Reading a nanobody interface through its substitutions

The target is a DUF3240 domain-containing protein from an unclassified Helicobacter, possibly just one domain of it: MVMLDIHIKSIFKDNIVDLFLEHGYNDFFYIDSQKYASKTLLASDKERVSGRQEFALIKFYVDEVEAQNVAALVLKHFEHAKVYKIECSCVICHFEPKNTN

The starting nanobody, numbered sequentially rather than by an antibody scheme, is: QVQLQESGGGLVQAGGSLRLSCKASGILFRRRNTTWYRQAPGKERELVALIFRNGDIVTVDSVKGRFTISRDNVQNTVYLEMNNLKPEDTAVYYCNAHLAGTGIDYWGQGTQVTVSS

Computed backbone of the complex, before any changes:
């Protein structure tokens, strides 16, 4: 199992969520986040006051093949997104039956 | 019983073309994401091209413009058309069918592609 951490500027958050839903991905975590940045990267009054950029962090906990599929999809559509992969295991998971046809 | 069977590999001169096929039984490609992977000797298996169940396609930069993935839902077959082949394309090519949102996938046995210079 892997955890994918997808970091993207907040302005793209609705677009990336729509992309995932269009491809049948509806089981991921969404977290509002902020990234510390230099003054030259700060573009809004809110960012300039805080010293931070507004980001979204999206997390998938998936097998390796699905992780590669999701990462490939993100790279095609959001070339400035950053995607990190961390190997992990689930200590406690429950599975609900899904329609497979 | 689910089976994926690759075919169409072989020996080809640099600049040549091949079409790989992955035929499935026991599952439907129209309901799965299908990926072509390749593995050269001494290297890790790498993603080459992907077709999502909704028909969206991703191709890696190293083969973009040369390789084309496609799916025939009637024949339940996924293809990889490989043009302008280079010696660095030499590898065993595998197809994978993955059910999105699950850990359920299937692999073919692979087909060898050898590109001579």
């Amino acid at each position: 199992m892997v955890m994918l951490d997808i970091h993207i500027k907040s302005i793209f958050k609705d677009n990336i969520v729509d992309l995932f839903l269009e491809h049948g991905y509806n089981d991921f975590f969404y977290i509002d986040s902020q990234k510390y940045a230099s003054k030259t990267l700060l573009a809004s009054d809110k960012e300039r006051v805080s010293g931070r950029q507004e980001f979204a962090l999206i997390k998938f906990y998936v097998d390796e093949v699905e992780a590669q599929n999701v990462a490939a999809l993100v790279l095609k559509h959001f070339e400035h997104a950053k995607v990190y992969k961390i190997e992990c295991s689930c200590v406690i998971c429950h599975f609900e039956p899904k329609n497979t046809n | 019983q689910v089976q994926l069977q690759e075919s169409g590999g072989g020996l080809v001169q640099a600049g040549g073309s091949l079409r790989l096929s992955c035929k499935a039984s026991g599952i439907l490609f129209r309901r799965r994401n299908t990926t072509w992977y390749r593995q050269a000797p001494g290297k890790e298996r790498e993603l080459v091209a992907l077709i999502f169940r909704n028909g969206d396609i991703v191709t890696v930069d190293s083969v973009k413009g040369r390789f084309t993935i496609s799916r025939d839902n009637v024949q339940n077959t996924v293809y990889l058309e490989m043009n302008n082949l280079k010696p660095e394309d030499t590898a065993v090519y595998y197809c994978n069918a993955h059910l999105a949102g699950t850990g359920i996938d299937y692999w073919g046995q692979g087909t060898q592609v050898t590109v001579s210079s």

All structures and changes in binding described here come from computation, and no experiment has checked them.

What happens when the nanobody takes R53G in CDR2 and D105Q in CDR3? The modelled interaction gets stronger, and this variant becomes the current lead. Arg53 only grazed the target, while Asp105 sat near the target's Asp63, another negative charge. Neutral Gln105 packs against the target's Val65, as does the binder's Trp107 now. Relief of repulsion is a plausible cause, though the two substitutions are not tested separately.

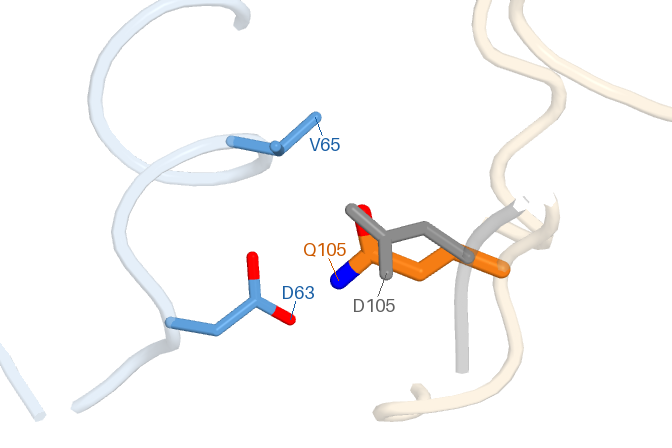
D105Q beside target Asp63 and Val65, with the old side chain gray, the new one orange and target residues blue. These views use one predicted model apiece and draw its polar contacts as dashes; the text goes by what most predictions agree on, which may be fewer bonds.

How does the current lead respond to I57L in CDR2 with A100L, I104S and Q105L in CDR3? Predicted affinity is much lower, and no reliable pose emerges. The binder's Ala100 rested on target Tyr25, where leucine may be too large, and Gln105 lay against target Val65. Ile57 bonded through its backbone and Ile104 had no steady partner, but none of the four can be singled out.

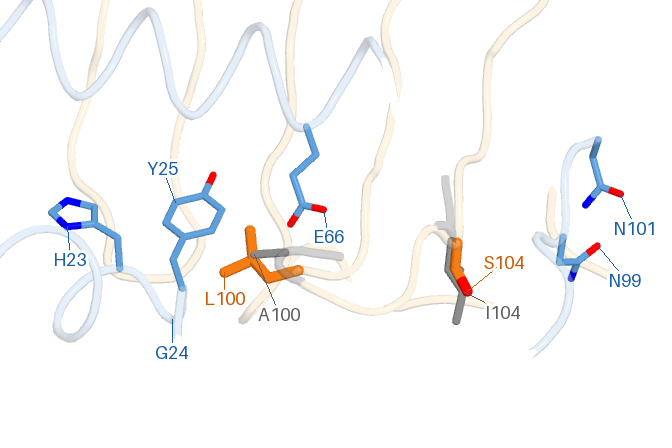
A100L and I104S with target residues including Gly24, Tyr25 and Glu66.

What about R32N in CDR1 alongside N96Q, I104N and Y106F in CDR3? The predicted effect is negative. These positions touch the target lightly at most, before or after. Elsewhere, the binder's Ala100 loses its packing on target Tyr25, so the substitutions may act indirectly by reshaping CDR3.

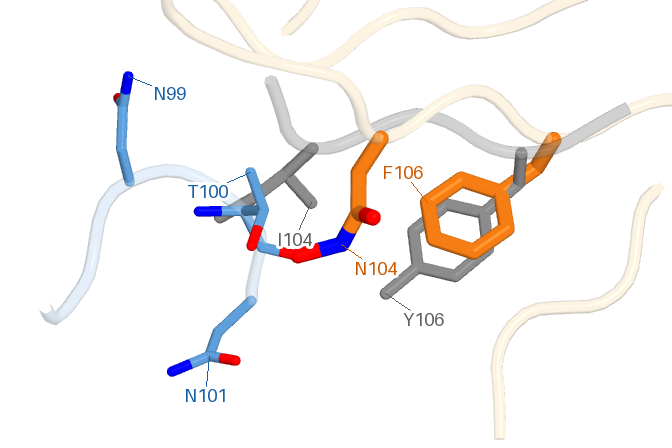
I104N and Y106F near target Asn99, Thr100 and Asn101.

Suppose CDR2 receives F52L and N54L? The variant comes out far behind in the prediction, without a dependable binding mode. The binder's Phe52 covered target His23, Tyr25, Asn69 and Leu73, while Asn54 hydrogen-bonded to target His23 and the Glu22 backbone. Leucine offers neither a broad ring nor a polar side chain, and either loss could matter.

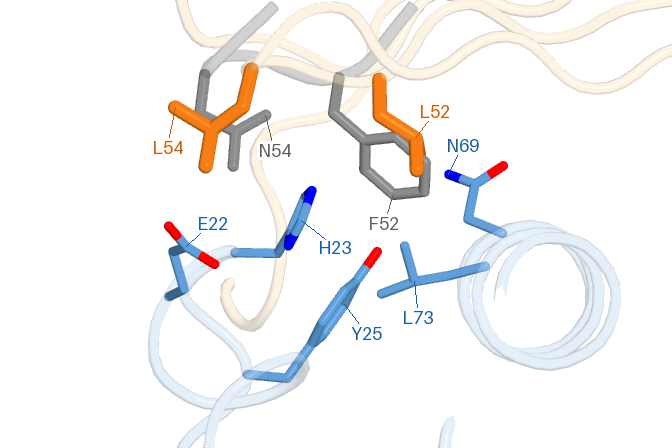
F52L and N54L with target Glu22, His23, Tyr25, Asn69 and Leu73.

Where do G101R and I104V in CDR3 take the design? The modelled interaction gets much weaker, and its geometry is uncertain. The binder's Gly101 made a backbone hydrogen bond to target Glu66, whereas Ile104 made no lasting contact. Arginine might seem a natural partner for glutamate, but the loop may depend on glycine's small size and flexibility.

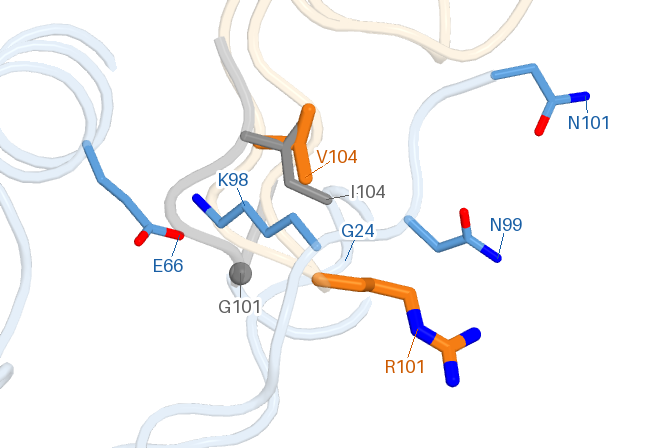
G101R and I104V near target Gly24, Glu66 and Lys98.

What follows from D56E in CDR2 and H98N in CDR3? Predicted affinity is higher, and the current lead takes on both. Glu56 keeps aspartate's hydrogen bonds to target His23 and His77 and its salt bridge with Lys76, and the longer chain now packs on Lys76 and His77. Asn98 gives up histidine's bond to target Asp63 for one to Asn69, while the binder's Gln105 picks up Asp63. Together these changes seem to outweigh lost contacts with target Tyr25 and Glu22.

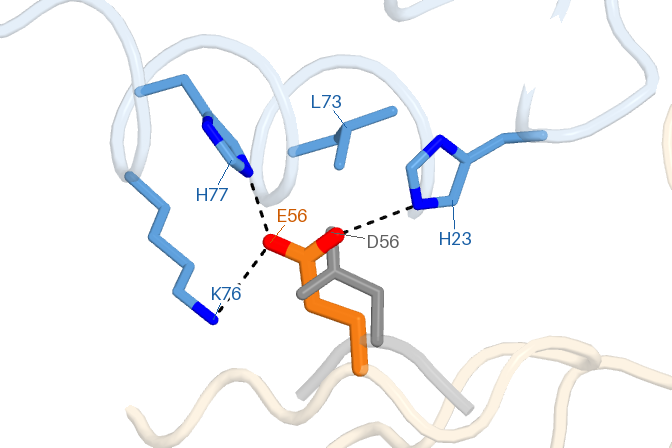
D56E among target His23, Leu73, Lys76 and His77.

How does CDR3 fare with L99K, G101D, I104W and Q105R? The set is predicted to be strongly deleterious. Arg105 forms salt bridges with target Asp63 and Glu66, and Trp104 packs on target Pro97 and Lys98. However, Lys99 finds no partner, Asp101 loses glycine's bond to Glu66, and the binder's Asn33 and Tyr37 let go of target Tyr25 and Gln68. Attractive new contacts apparently cannot make up for disturbing established ones.

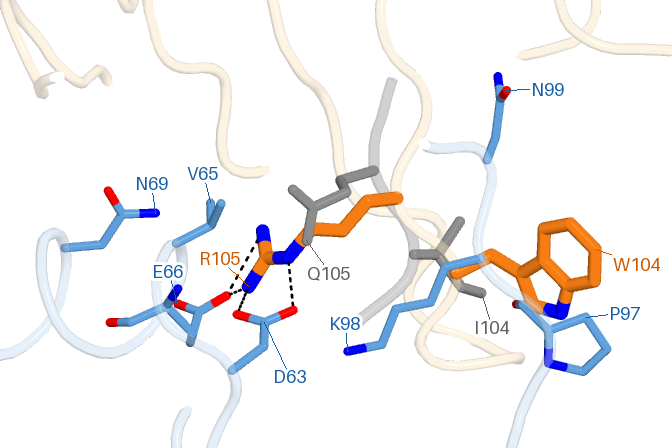
Q105R and I104W with target residues including Asp63, Glu66, Pro97 and Lys98.

What do L28S and R30S do in CDR1? They are predicted to be neutral, and the current lead stays as it is. Neither position holds the target before or after, which probably explains the tolerance.

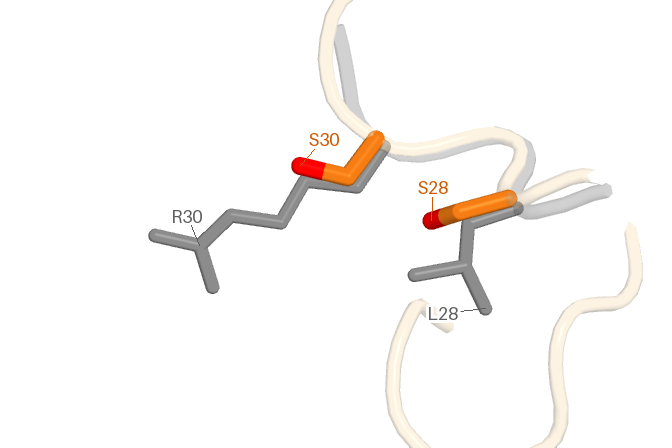
L28S and R30S, with no target residue close enough to draw.

And if L28S is combined with R32Y and T35N in CDR1 and G55A in CDR2? This variant comes out ahead in the prediction, so all four enter the current lead. Only position 35 engages the target, with asparagine keeping threonine's hydrogen bond to target Asn69. The binder's Val58 and Asn98 even lose some packing, so the contacts do not explain the gain.

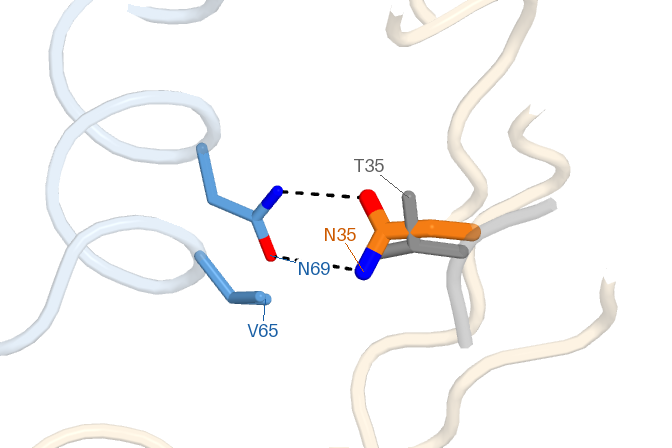
T35N beside target Val65 and Asn69.

What is the effect of N35Y in CDR1 with A100M in CDR3? Predicted affinity drops sharply, and the nanobody has no convincing placement. Its Asn35 bonded to target Asn69, and its Ala100 fitted against target Gly24 and Tyr25. Both replacements are bulkier, suggesting crowding at one site or both.

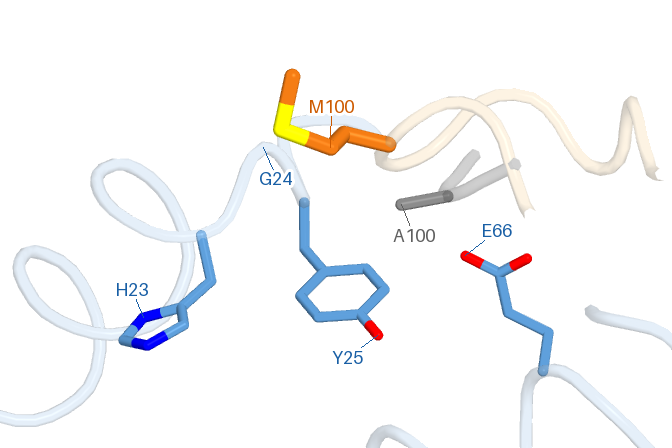
A100M near target His23, Gly24, Tyr25 and Glu66.

How do N33I in CDR1 and N54Y in CDR2 compare with the current lead? The modelled interaction gets weaker. Ile33 packs on target Asn69 but cannot keep asparagine's hydrogen bond to Tyr25. Tyr54 still leans on target His23, yet bonds to the Glu22 backbone instead. Some packing appears elsewhere and some disappears, so the original polar pairings may simply suit this surface better.

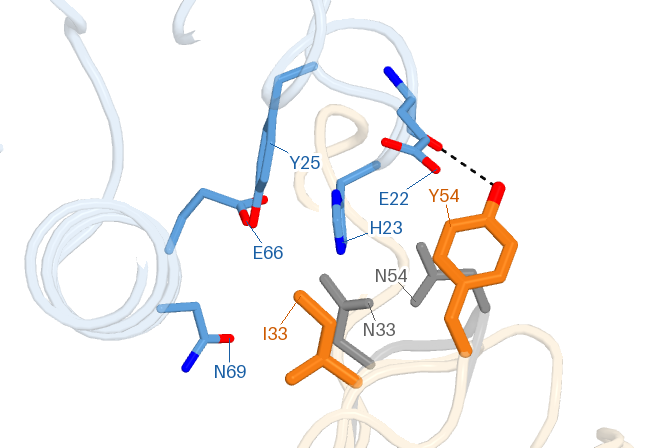
N54Y and N33I with target Glu22, His23, Tyr25 and Asn69.

What comes of changing all three loops with N35K, L50T, I57F and N98Q? The predicted effect is strongly negative, and the binder shifts on the target. Lys35 forms a salt bridge with target Glu66, but both it and Gln98 abandon target Asn69, suggesting that longer chains fit poorly here. Thr50 does bond to Asn69, and Phe57 keeps the backbone bond to target Lys76. Meanwhile, the binder's Asn33 and Tyr37 lose target Tyr25 and Gln68.

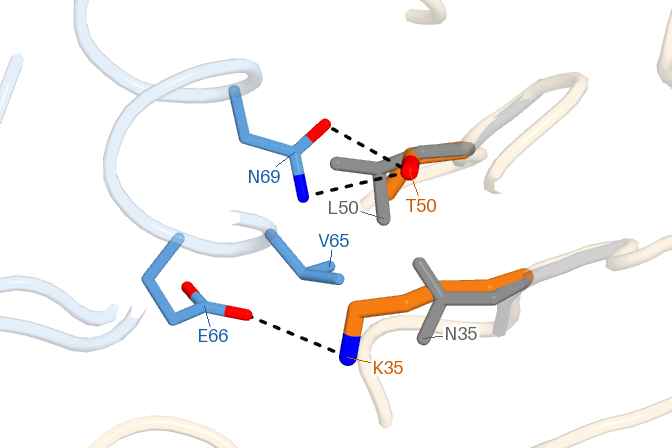
N35K and L50T by target Val65, Glu66 and Asn69, with the old binder laid onto the new pose.

What if the nanobody carries E56P in CDR2 and N96D in CDR3? It falls far behind in the prediction, with no trustworthy pose. Proline cannot reproduce Glu56's bonds to target His23, Lys76 and His77, and it constrains the backbone. Asn96 only brushed target Val65, though a negative charge near that acidic stretch could also contribute.

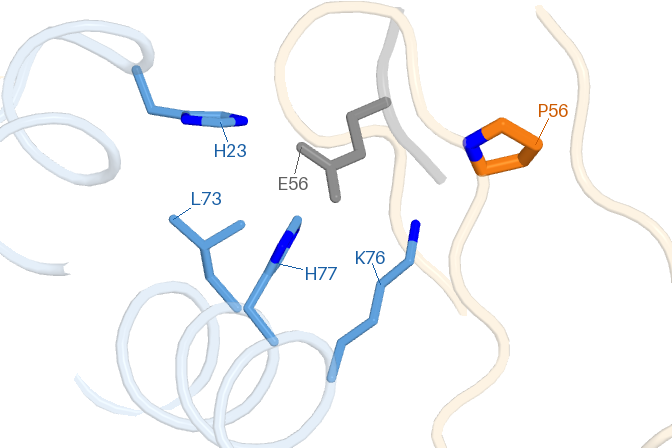
E56P by target His23, Lys76 and His77, overlaid on the earlier design's pose.

How do L50F in CDR2 and G101P in CDR3 play out? Predicted affinity is lower. Phe50 keeps leucine's packing on target Asn69 and reaches Ala72, which the binder's Val58 no longer touches. Pro101 packs on target Asp27, but it has no backbone NH, and glycine's bond to target Glu66 disappears. That loss may outweigh the added packing.

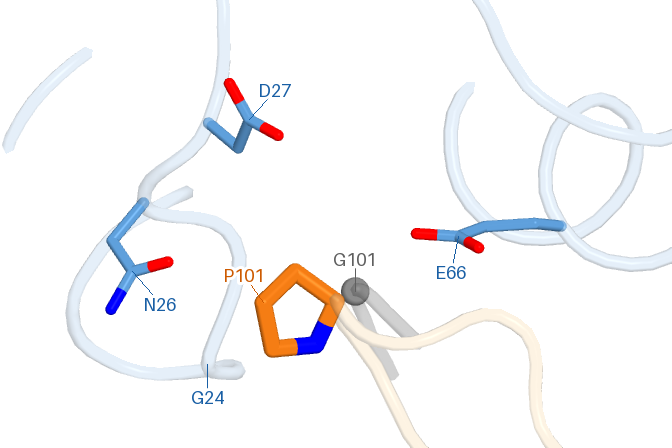
G101P near target Gly24, Asn26, Asp27 and Glu66.

Consider E56W in CDR2 with N98E in CDR3: which way does it go? The pair is predicted to be highly deleterious, and the complex cannot be modelled with confidence. Tryptophan removes the charge that paired with target Lys76. Glu98 replaces a neutral partner of target Asn69 with an acid near the target's Asp63 and Glu66. Either mismatch could be responsible.

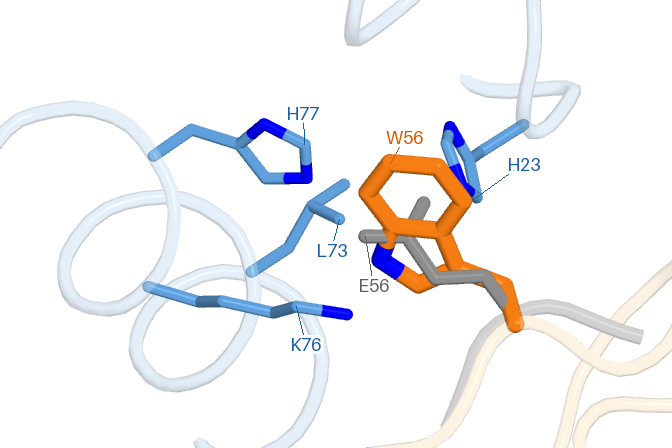
E56W by target His23, Lys76 and His77, overlaid on the earlier design's pose.

What results from F52L, E56D and V58F in CDR2 plus N98S in CDR3? The modelled interaction becomes far weaker. Leu52 still packs on target Asn69 and Leu73 but misses His23. Asp56 keeps the bond to target His77 while losing His23 and the Lys76 salt bridge. Phe58 stays on target Ala72, and Ser98 no longer bonds to Asn69. Aspartate made those missing bonds in the starting design, so the combination probably matters more than its length alone.

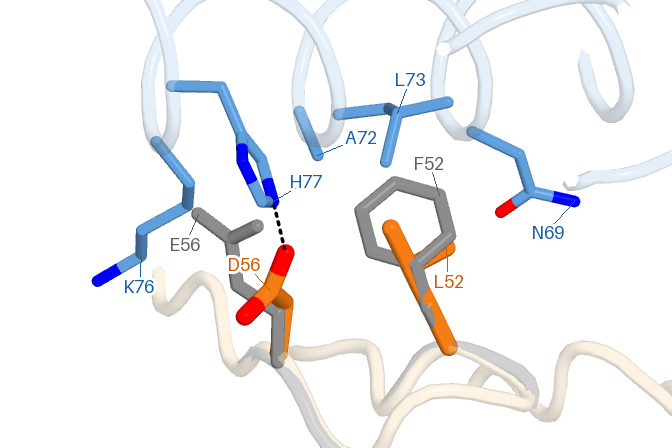
E56D and F52L by target Asn69, Leu73, Lys76 and His77, with the old binder laid onto the new pose.

The best design overall carries L28S, R32Y, T35N, R53G, G55A, D56E, H98N and D105Q. Its interface is confidently modelled, and its predicted affinity is much higher than at the start. Its sequence is: QVQLQESGGGLVQAGGSLRLSCKASGISFRRYNTNWYRQAPGKERELVALIFGNAEIVTVDSVKGRFTISRDNVQNTVYLEMNNLKPEDTAVYYCNANLAGTGIQYWGQGTQVTVSS

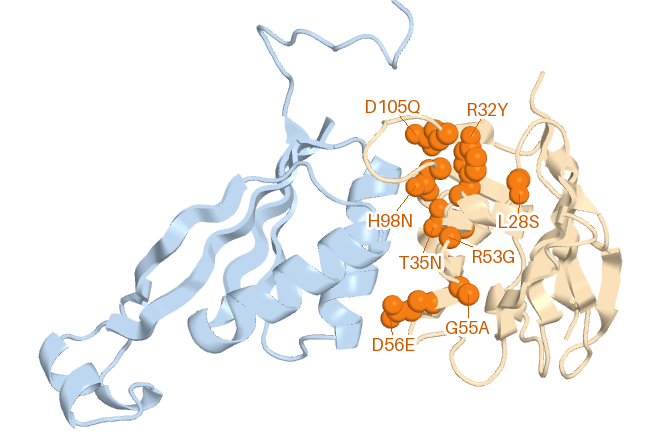
The final complex, with the target pale blue, the binder pale orange and side chains that differ from the start as orange spheres.

What does this target want from a binder? Since substitutions always came in groups, each preference is an inference. The predictions favor an aromatic ring at binder position 52, over target His23, Asn69 and Leu73, and an acid at 56, preferably glutamate, facing His23, Lys76 and His77. They favor compact polar side chains at 33, 35, 54 and 98, where asparagines bond to target Tyr25, Asn69 and His23.

In CDR3 they favor a small Ala100 against target Gly24 and Tyr25, Gly101 with its backbone bond to Glu66, and a neutral, polar Gln105 on Val65. The binder's Tyr37, Leu50, Val58 and Trp107 supply supporting packing along the target helix from Val65 to Ala72, while positions 28 and 30 appear tolerant. The predictions argue against bulk at 35 or 100, replacing Gly101, removing the charge at 56, placing acids near target Asp63 and Glu66, and trading established hydrogen bonds for extra packing or new salt bridges.